# Mutating a minibinder against ApaG, position by position

The target is the bacterial protein ApaG.

Target sequence: MPQSEATTRGVRVHVSSEYSPAHSEPSRREWFFLYTVTIGNEGDRTVQLLQRHWVITDATGHIEEVRGPGVVGQQPVLRPGESFEYTSGCPLKTPFGSMHGSYQMLLDGGELFEAEIASFALSEPSTEH

Starting binder sequence: MNFDEMIKFMLNEMKKFASENGIFFIHLSLVPKTPTIYLFLARFRKGEGKFLEIFVTYNAKKDEMEVETEDIEE

Modelled complex:
Amino acid sequence: MPQSEATTRGVRVHVSSEYSPAHSEPSRREWFFLYTVTIGNEGDRTVQLLQRHWVITDATGHIEEVRGPGVVGQQPVLRPGESFEYTSGCPLKTPFGSMHGSYQMLLDGGELFEAEIASFALSEPSTEH
Amino acid sequence: MNFDEMIKFMLNEMKKFASENGIFFIHLSLVPKTPTIYLFLARFRKGEGKFLEIFVTYNAKKDEMEVETEDIEE
Repeated sequence: MPQSEATTRGVRVHVSSEYSPAHSEPSRREWFFLYTVTIGNEGDRTVQLLQRHWVITDATGHIEEVRGPGVVGQQPVLRPGESFEYTSGCPLKTPFGSMHGSYQMLLDGGELFEAEIASFALSEPSTEH
Repeated sequence: MNFDEMIKFMLNEMKKFASENGIFFIHLSLVPKTPTIYLFLARFRKGEGKFLEIFVTYNAKKDEMEVETEDIEE
């Protein structure tokens, strides 16, 4: 199962992805992937997620970007030790791809920083002949 | 309907919507706002620099959906 993890100034971003055969139709060039993001505050200061940025790349090199405030209209405030988890679906026209990005975080006191979302794969499980 | 079933249901609906309208489904996110209120945001590409976003608020207790759409140019 593809996954990634990065920690930026105490904010841990873990992502795992899974191919969804029930929602895919490779004969129609449709591959769907689910991924679950866990954002944990391992630092000693409260942070708030303000903006998200995703970069989605398929196997041909085609790129789609997703930008916007929060996560689905939510801008969670995470005190030390708190976490936030959500799931998303990503359709591709290829059986492989990757994603990476960042969250814009606001520290208590007003400082902004970008928490890294480390690159992870979106991949159809391989089969051998 | 549990969380996994909810995201899968909405994925099917957005895939169907994209096919029926001839647009490209980019991404779907789901966030549980409360134990009974779920938020979805789907993004589609309609053409160069042209996007559609669909925001869905689902009340699982009442089995009711509120749908809002926004055309976006970038």

All structures here are computed models, and all binding outcomes are predictions drawn from them rather than measurements.

## Variant 1: S19R

With S19R, predicted binding stays put. Binder Ser19, in helix 1, has no steady contact with the target. Arginine reaches far enough to form a salt bridge with target Glu30, but it also brings its positive charge close to target Arg28. The attraction and repulsion may cancel, and a new contact between binder Leu11 and target His23 brings no net gain. The starting sequence remains the working design.

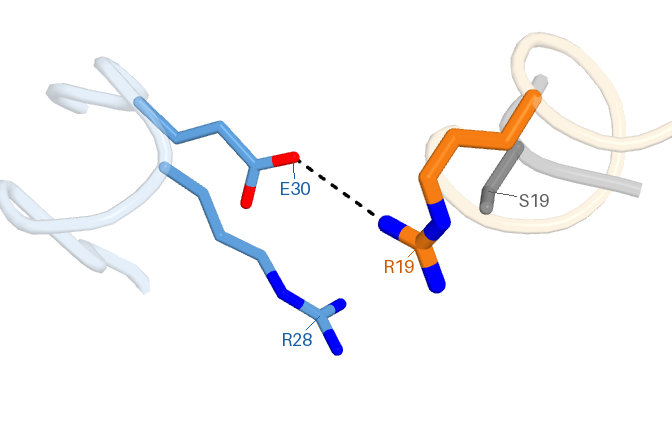
Close-up of S19R, with the old side chain in gray, the new one in orange, and target Arg28 and Glu30 in blue. The close-ups each come from a single predicted structure, whose polar contacts are dashed; only those that persist from model to model count as bonds in the text.

## Variant 2: H27Q

The predicted outcome for H27Q, compared with the working design, is a large gain. Binder His27, in strand 1, hydrogen-bonds to target Tyr35 and presses against that residue as well as target Ile56, Val66 and Cys90. Glutamine keeps the hydrogen bond and gives up the packing. Elsewhere, binder Leu11 meets target His23, and binder Arg43 comes near the like-charged target Arg52.

The contacts alone do not explain so large a gain. One possibility is that a flexible amide satisfies Tyr35 with less strain than a rigid ring does. H27Q is carried forward.

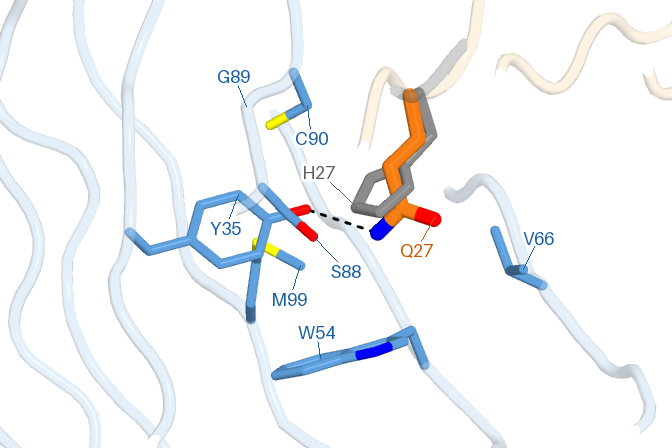
H27Q shown among target residues including Tyr35, Trp54, Val66 and Cys90.

## Variant 3: E74R

When it comes to E74R, modelled binding gets much worse. Glu74, the loop residue that ends the binder, only grazes target Arg67. The arginine variant cannot be placed reliably on the target, so its contacts are unknown. Reversing the charge near Arg67 could turn attraction into repulsion, though such a faint contact is thin evidence for so large a loss. Glu74 stays.

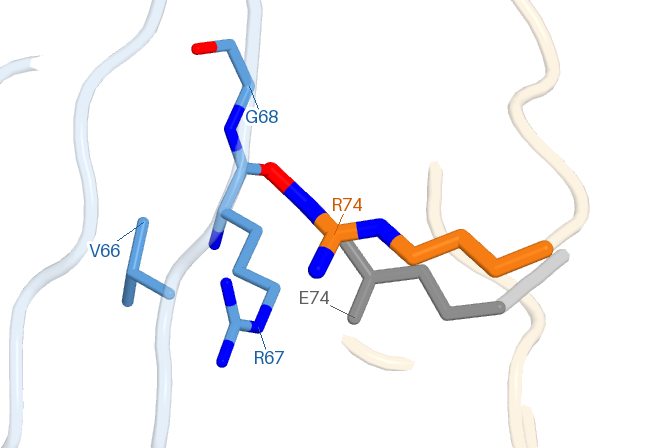
E74R shown with target Val66, Arg67 and Gly68.

## Variant 4: Q27F

With Q27F, predicted binding comes out weaker than for the working design. Phenylalanine at this strand 1 position rests against target Val66, but it has no polar group to replace the hydrogen bond from binder Gln27 to target Tyr35. Histidine and phenylalanine both trail glutamine, which suggests that the site prefers a slender hydrogen-bonding side chain to a ring. Gln27 is retained.

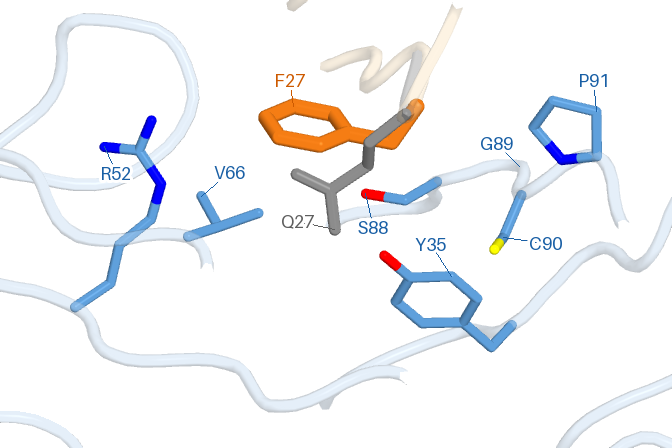
Q27F and nearby target residues, including Tyr35, Arg52, Val66 and Cys90.

## Variant 5: L11I

The prediction flags L11I as probably much tighter than the working design. Binder Leu11, in helix 1, lies against target His23 and Phe32, and isoleucine touches the same residues, so a change of partners cannot explain the result. The two side chains are equal in size, but isoleucine branches closer to the backbone. That shape may fit the target's rings better or seat the helix more favorably. L11I joins H27Q in the working design.

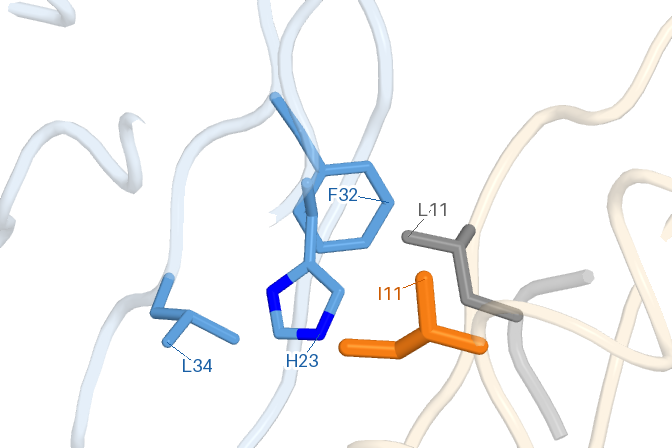
L11I beside target His23, Phe32 and Leu34.

## Variant 6: V31S

Against this target, V31S has essentially no predicted effect. Binder Val31, in strand 1, sits on a hydrophobic patch formed by target Val72, Phe84 and Tyr86. Serine stays in touch with Val72, loses the aromatic contacts and forms a hydrogen bond to target Gln74. The polar bond plausibly makes up for the lost packing. With no advantage to the exchange, the working design keeps Val31.

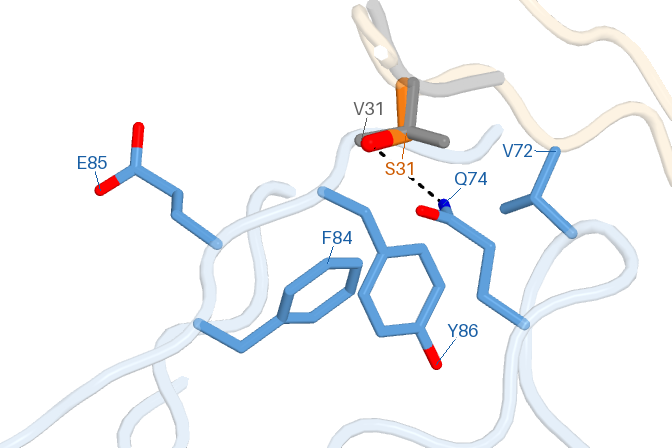
V31S with target Val72, Gln74, Phe84, Glu85 and Tyr86.

## Variant 7: S29W

For S29W, predicted binding goes down sharply. Binder Ser29, in strand 1, tucks against target Tyr86 and hydrogen-bonds to target Ser88. With tryptophan, no trustworthy arrangement of the complex emerges.

The flanking binder residues, Leu28 and Leu30, form backbone hydrogen bonds with target Gly89 and Thr87, holding the chains close together here. A bulky indole probably cannot fit without disturbing that pairing, and it also removes the serine hydroxyl. The mutation is dropped.

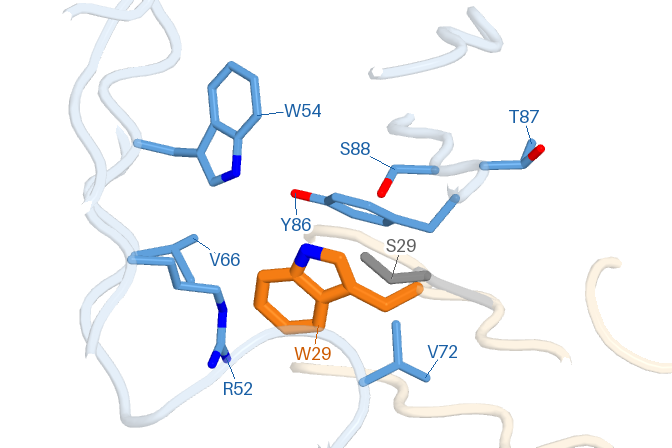
S29W overlaid on the working design's pose, with target residues including Arg52, Trp54, Tyr86 and Ser88.

## Variant 8: L39Y

Relative to the working design, the computed outcome for L39Y is a wash. Binder Leu39, in strand 2, leans on target Gln74, and tyrosine does the same. Binder Lys33 also gains a hydrogen bond to Gln74, without a net benefit. A polar loop residue such as Gln74 can bond with water too, so an added bond there may be worth little. Leu39 stays.

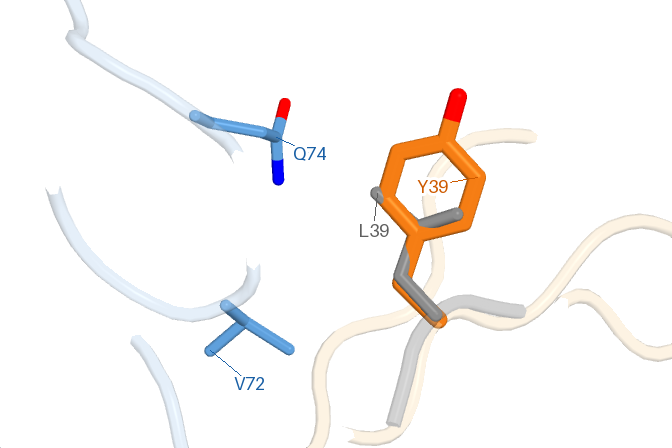
L39Y next to target Val72 and Gln74.

## Variant 9: F24E

As for F24E, modelled binding stays about where it was. Binder Phe24, in strand 1, lies along target Glu64 and Lys93. Glutamate replaces this packing with a salt bridge to Lys93, while placing a negative charge near Glu64. Binder Arg45 also loses its close packing with Glu64. As with S19R, the new charge has neighbors of both signs, and its benefits and costs seem to balance. Phe24 is kept.

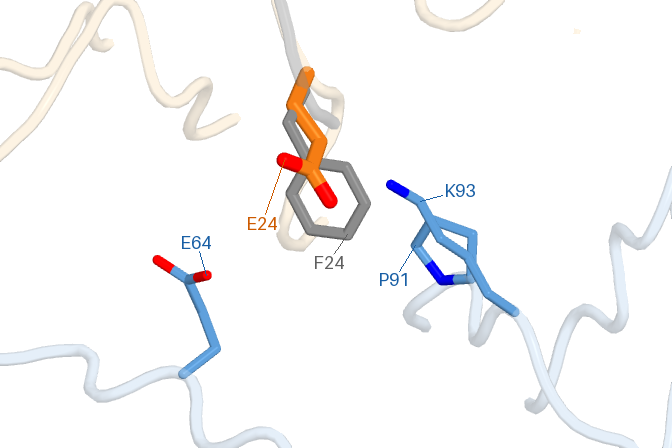
F24E with target Glu64, Pro91 and Lys93.

## Variant 10: L41I

With L41I, computed binding comes out far weaker than for the working design. Binder Leu41, in strand 2, makes a hydrophobic contact with target Val72. The isoleucine complex is too uncertain for its contacts to be read. Moving the branch toward the backbone may spoil the reach to Val72 or crowd neighboring side chains. The same substitution is favored at position 11, so even a conservative mutation has to be judged in its own setting. Leu41 remains.

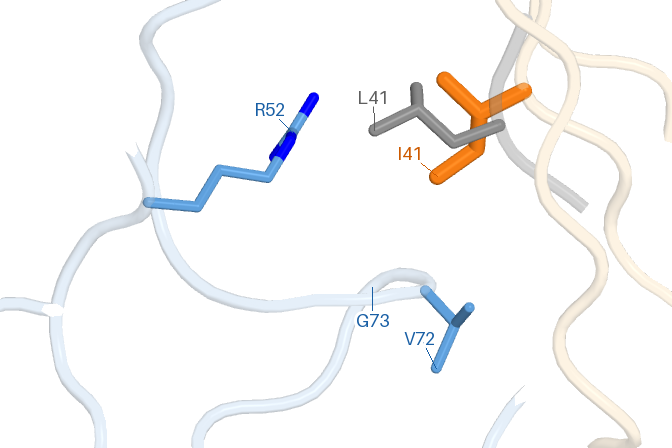
L41I near target Arg52, Val72 and Gly73.

## Variant 11: E53Y

The prediction marks E53Y as probably much looser than the working design. Binder Glu53, in strand 3, forms a salt bridge with target Arg52. Tyrosine cannot supply that charge, and the variant has no dependable placement on the target. Because binder Arg43 also lies near Arg52, the glutamate may help two positive groups tolerate each other. The working design keeps Glu53.

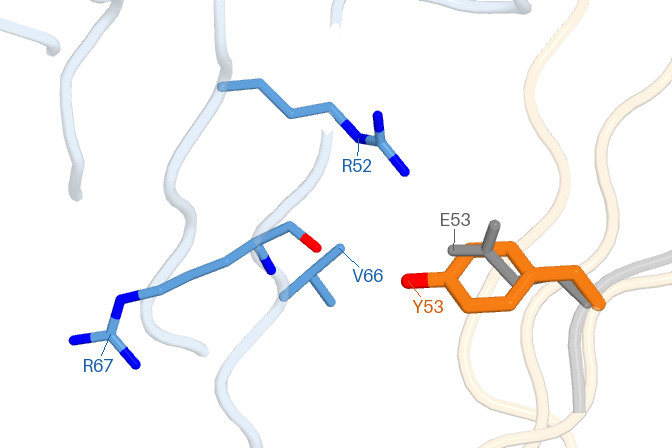
E53Y overlaid on the working design's pose, with target Arg52, Val66 and Arg67.

## Variant 12: L39D

L39D is predicted to be neutral for binding to the target. The contact between binder Leu39 and target Gln74 disappears, and the shorter aspartate merely brushes target Val72. Leucine, tyrosine and aspartate differ widely in size and polarity yet fare alike, which suggests that this strand 2 position contributes little. Leu39 again stays.

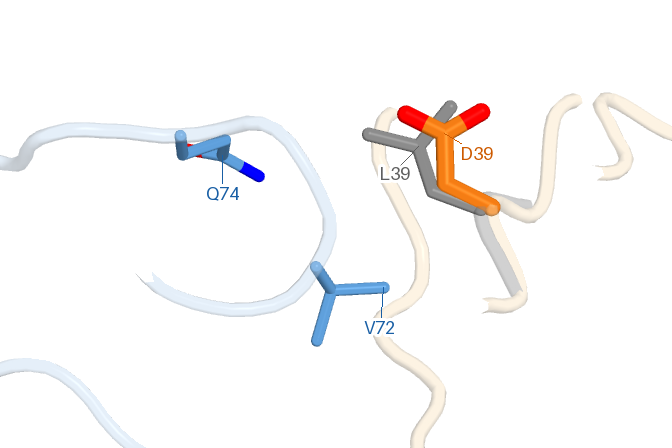
L39D alongside target Val72 and Gln74.

## Variant 13: R45Y

With R45Y, expected binding falls steeply. Binder Arg45, in strand 2, both rests against target Glu64 and forms a salt bridge with it. The tyrosine variant yields no convincing model of the complex. The likely cause is the loss of charge pairing, since a neutral ring can offer surface but cannot complement the carboxylate as arginine does. Arg45 is retained.

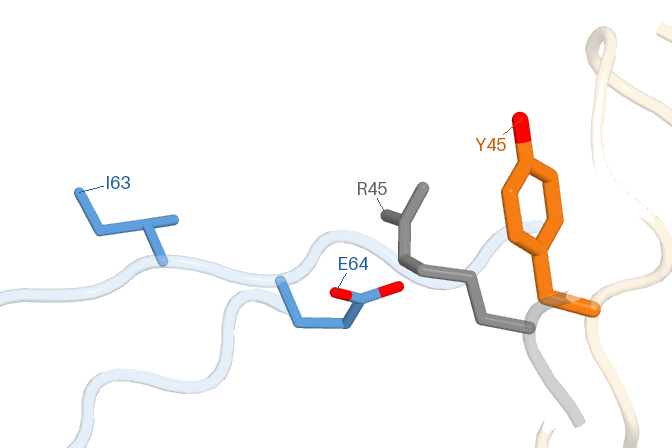
R45Y with target Ile63 and Glu64.

## Variant 14: S29M

Set against the working design, the predicted outcome for S29M is a loss. Methionine keeps the contact that binder Ser29 makes with target Tyr86 and extends to target Arg52, Val71 and Val72. The backbone of binder Leu28 also gains a hydrogen bond to target Ser88, and binder Phe55 meets target Val72.

However, the serine's own hydrogen bond to Ser88 is gone. Taken with S29W, this suggests that a small polar residue suits the site better than a larger one that touches more of the target. Ser29 stays.

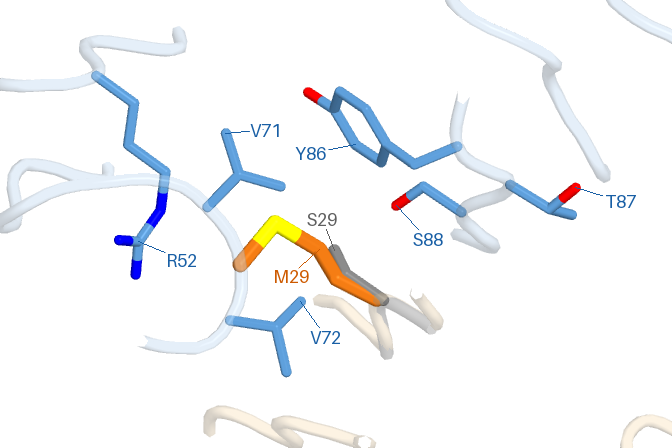
S29M among target residues including Arg52, Val71, Val72, Tyr86 and Ser88.

## Variant 15: L30A

When it comes to L30A, modelled binding gets better. Binder Leu30, in strand 1, meets target Thr87 through both its side chain and a backbone-to-backbone hydrogen bond. Alanine keeps only the backbone bond, and binder Ile7, in helix 1, now settles against Thr87. Trimming the leucine may let the helix sit closer, apparently outweighing the loss of a hydrogen bond from binder Arg43 to the backbone of target Arg67. L30A is carried forward.

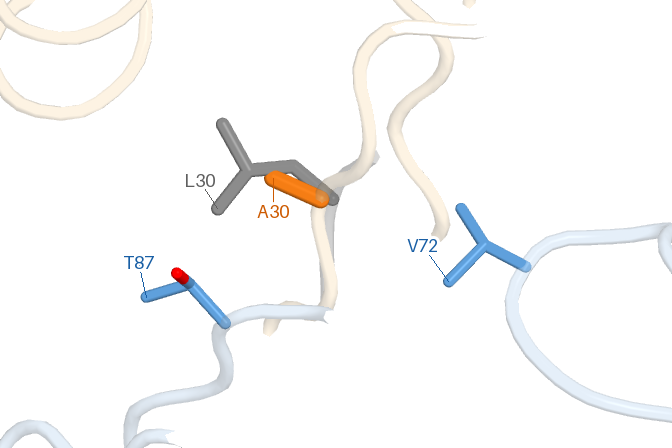
L30A with target Val72 and Thr87.

## Variant 16: K8L

With K8L, predicted binding comes out about equal to that of the working design. Binder Lys8, in helix 1, touches target His23, and leucine preserves the contact. Lysine's hydrocarbon stem probably does much the same job as leucine, with its charge adding little. Lys8 is kept.

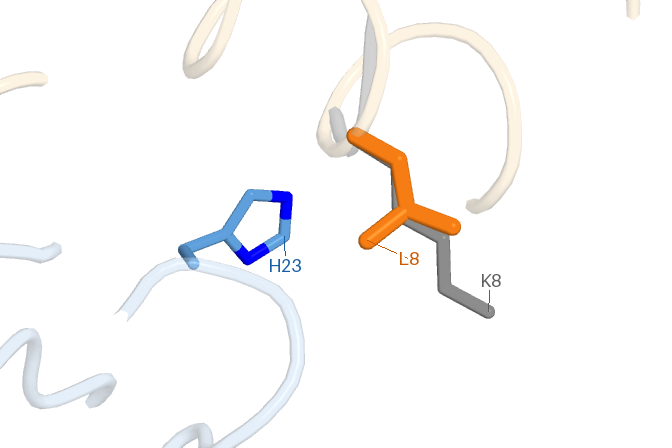
K8L beside target His23.

## The resulting design

The best design overall is H27Q+L11I+L30A. It is predicted to bind far better than the starting sequence, and its interface is modelled with confidence.

Final binder sequence: MNFDEMIKFMINEMKKFASENGIFFIQLSAVPKTPTIYLFLARFRKGEGKFLEIFVTYNAKKDEMEVETEDIEE

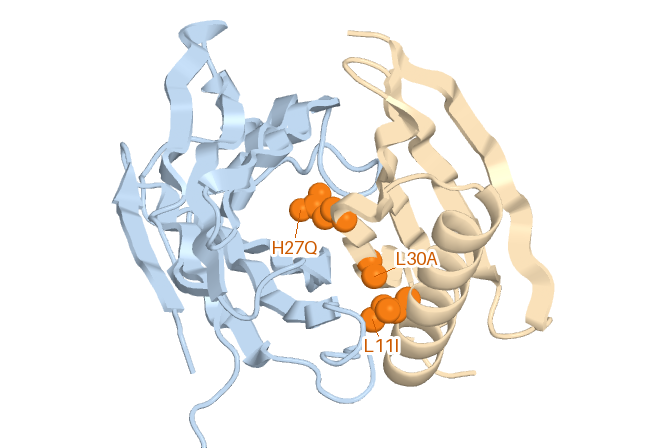
The whole final complex, with the target in pale blue, the binder in pale orange and the side chains of H27Q+L11I+L30A as orange spheres.

## What ApaG wants from a binder

The predictions favor a binder whose strand 1 pairs with the target, backbone to backbone, from binder positions 28 and 30 to target Gly89 and Thr87. Modest side chains do best along this stretch: glutamine at 27 to bond with target Tyr35, serine at 29 to bond with target Ser88, and alanine at 30. Rings at 27 and bulky residues at 29 are disfavored, even when they add contacts.

Around that strand, the predictions favor particular hydrophobic shapes, with isoleucine at binder position 11 against target His23 and Phe32, and leucine rather than isoleucine at 41 against target Val72. They also favor keeping the salt bridges from binder Arg45 to target Glu64 and from binder Glu53 to target Arg52, and avoiding a switch from glutamate to arginine at position 74.

Binder positions 8, 19, 24, 31 and 39 tolerate the mutations tried but show no predicted gain from them. In particular, a new salt bridge is expected to offer little when the same side chain also approaches a like charge on the target.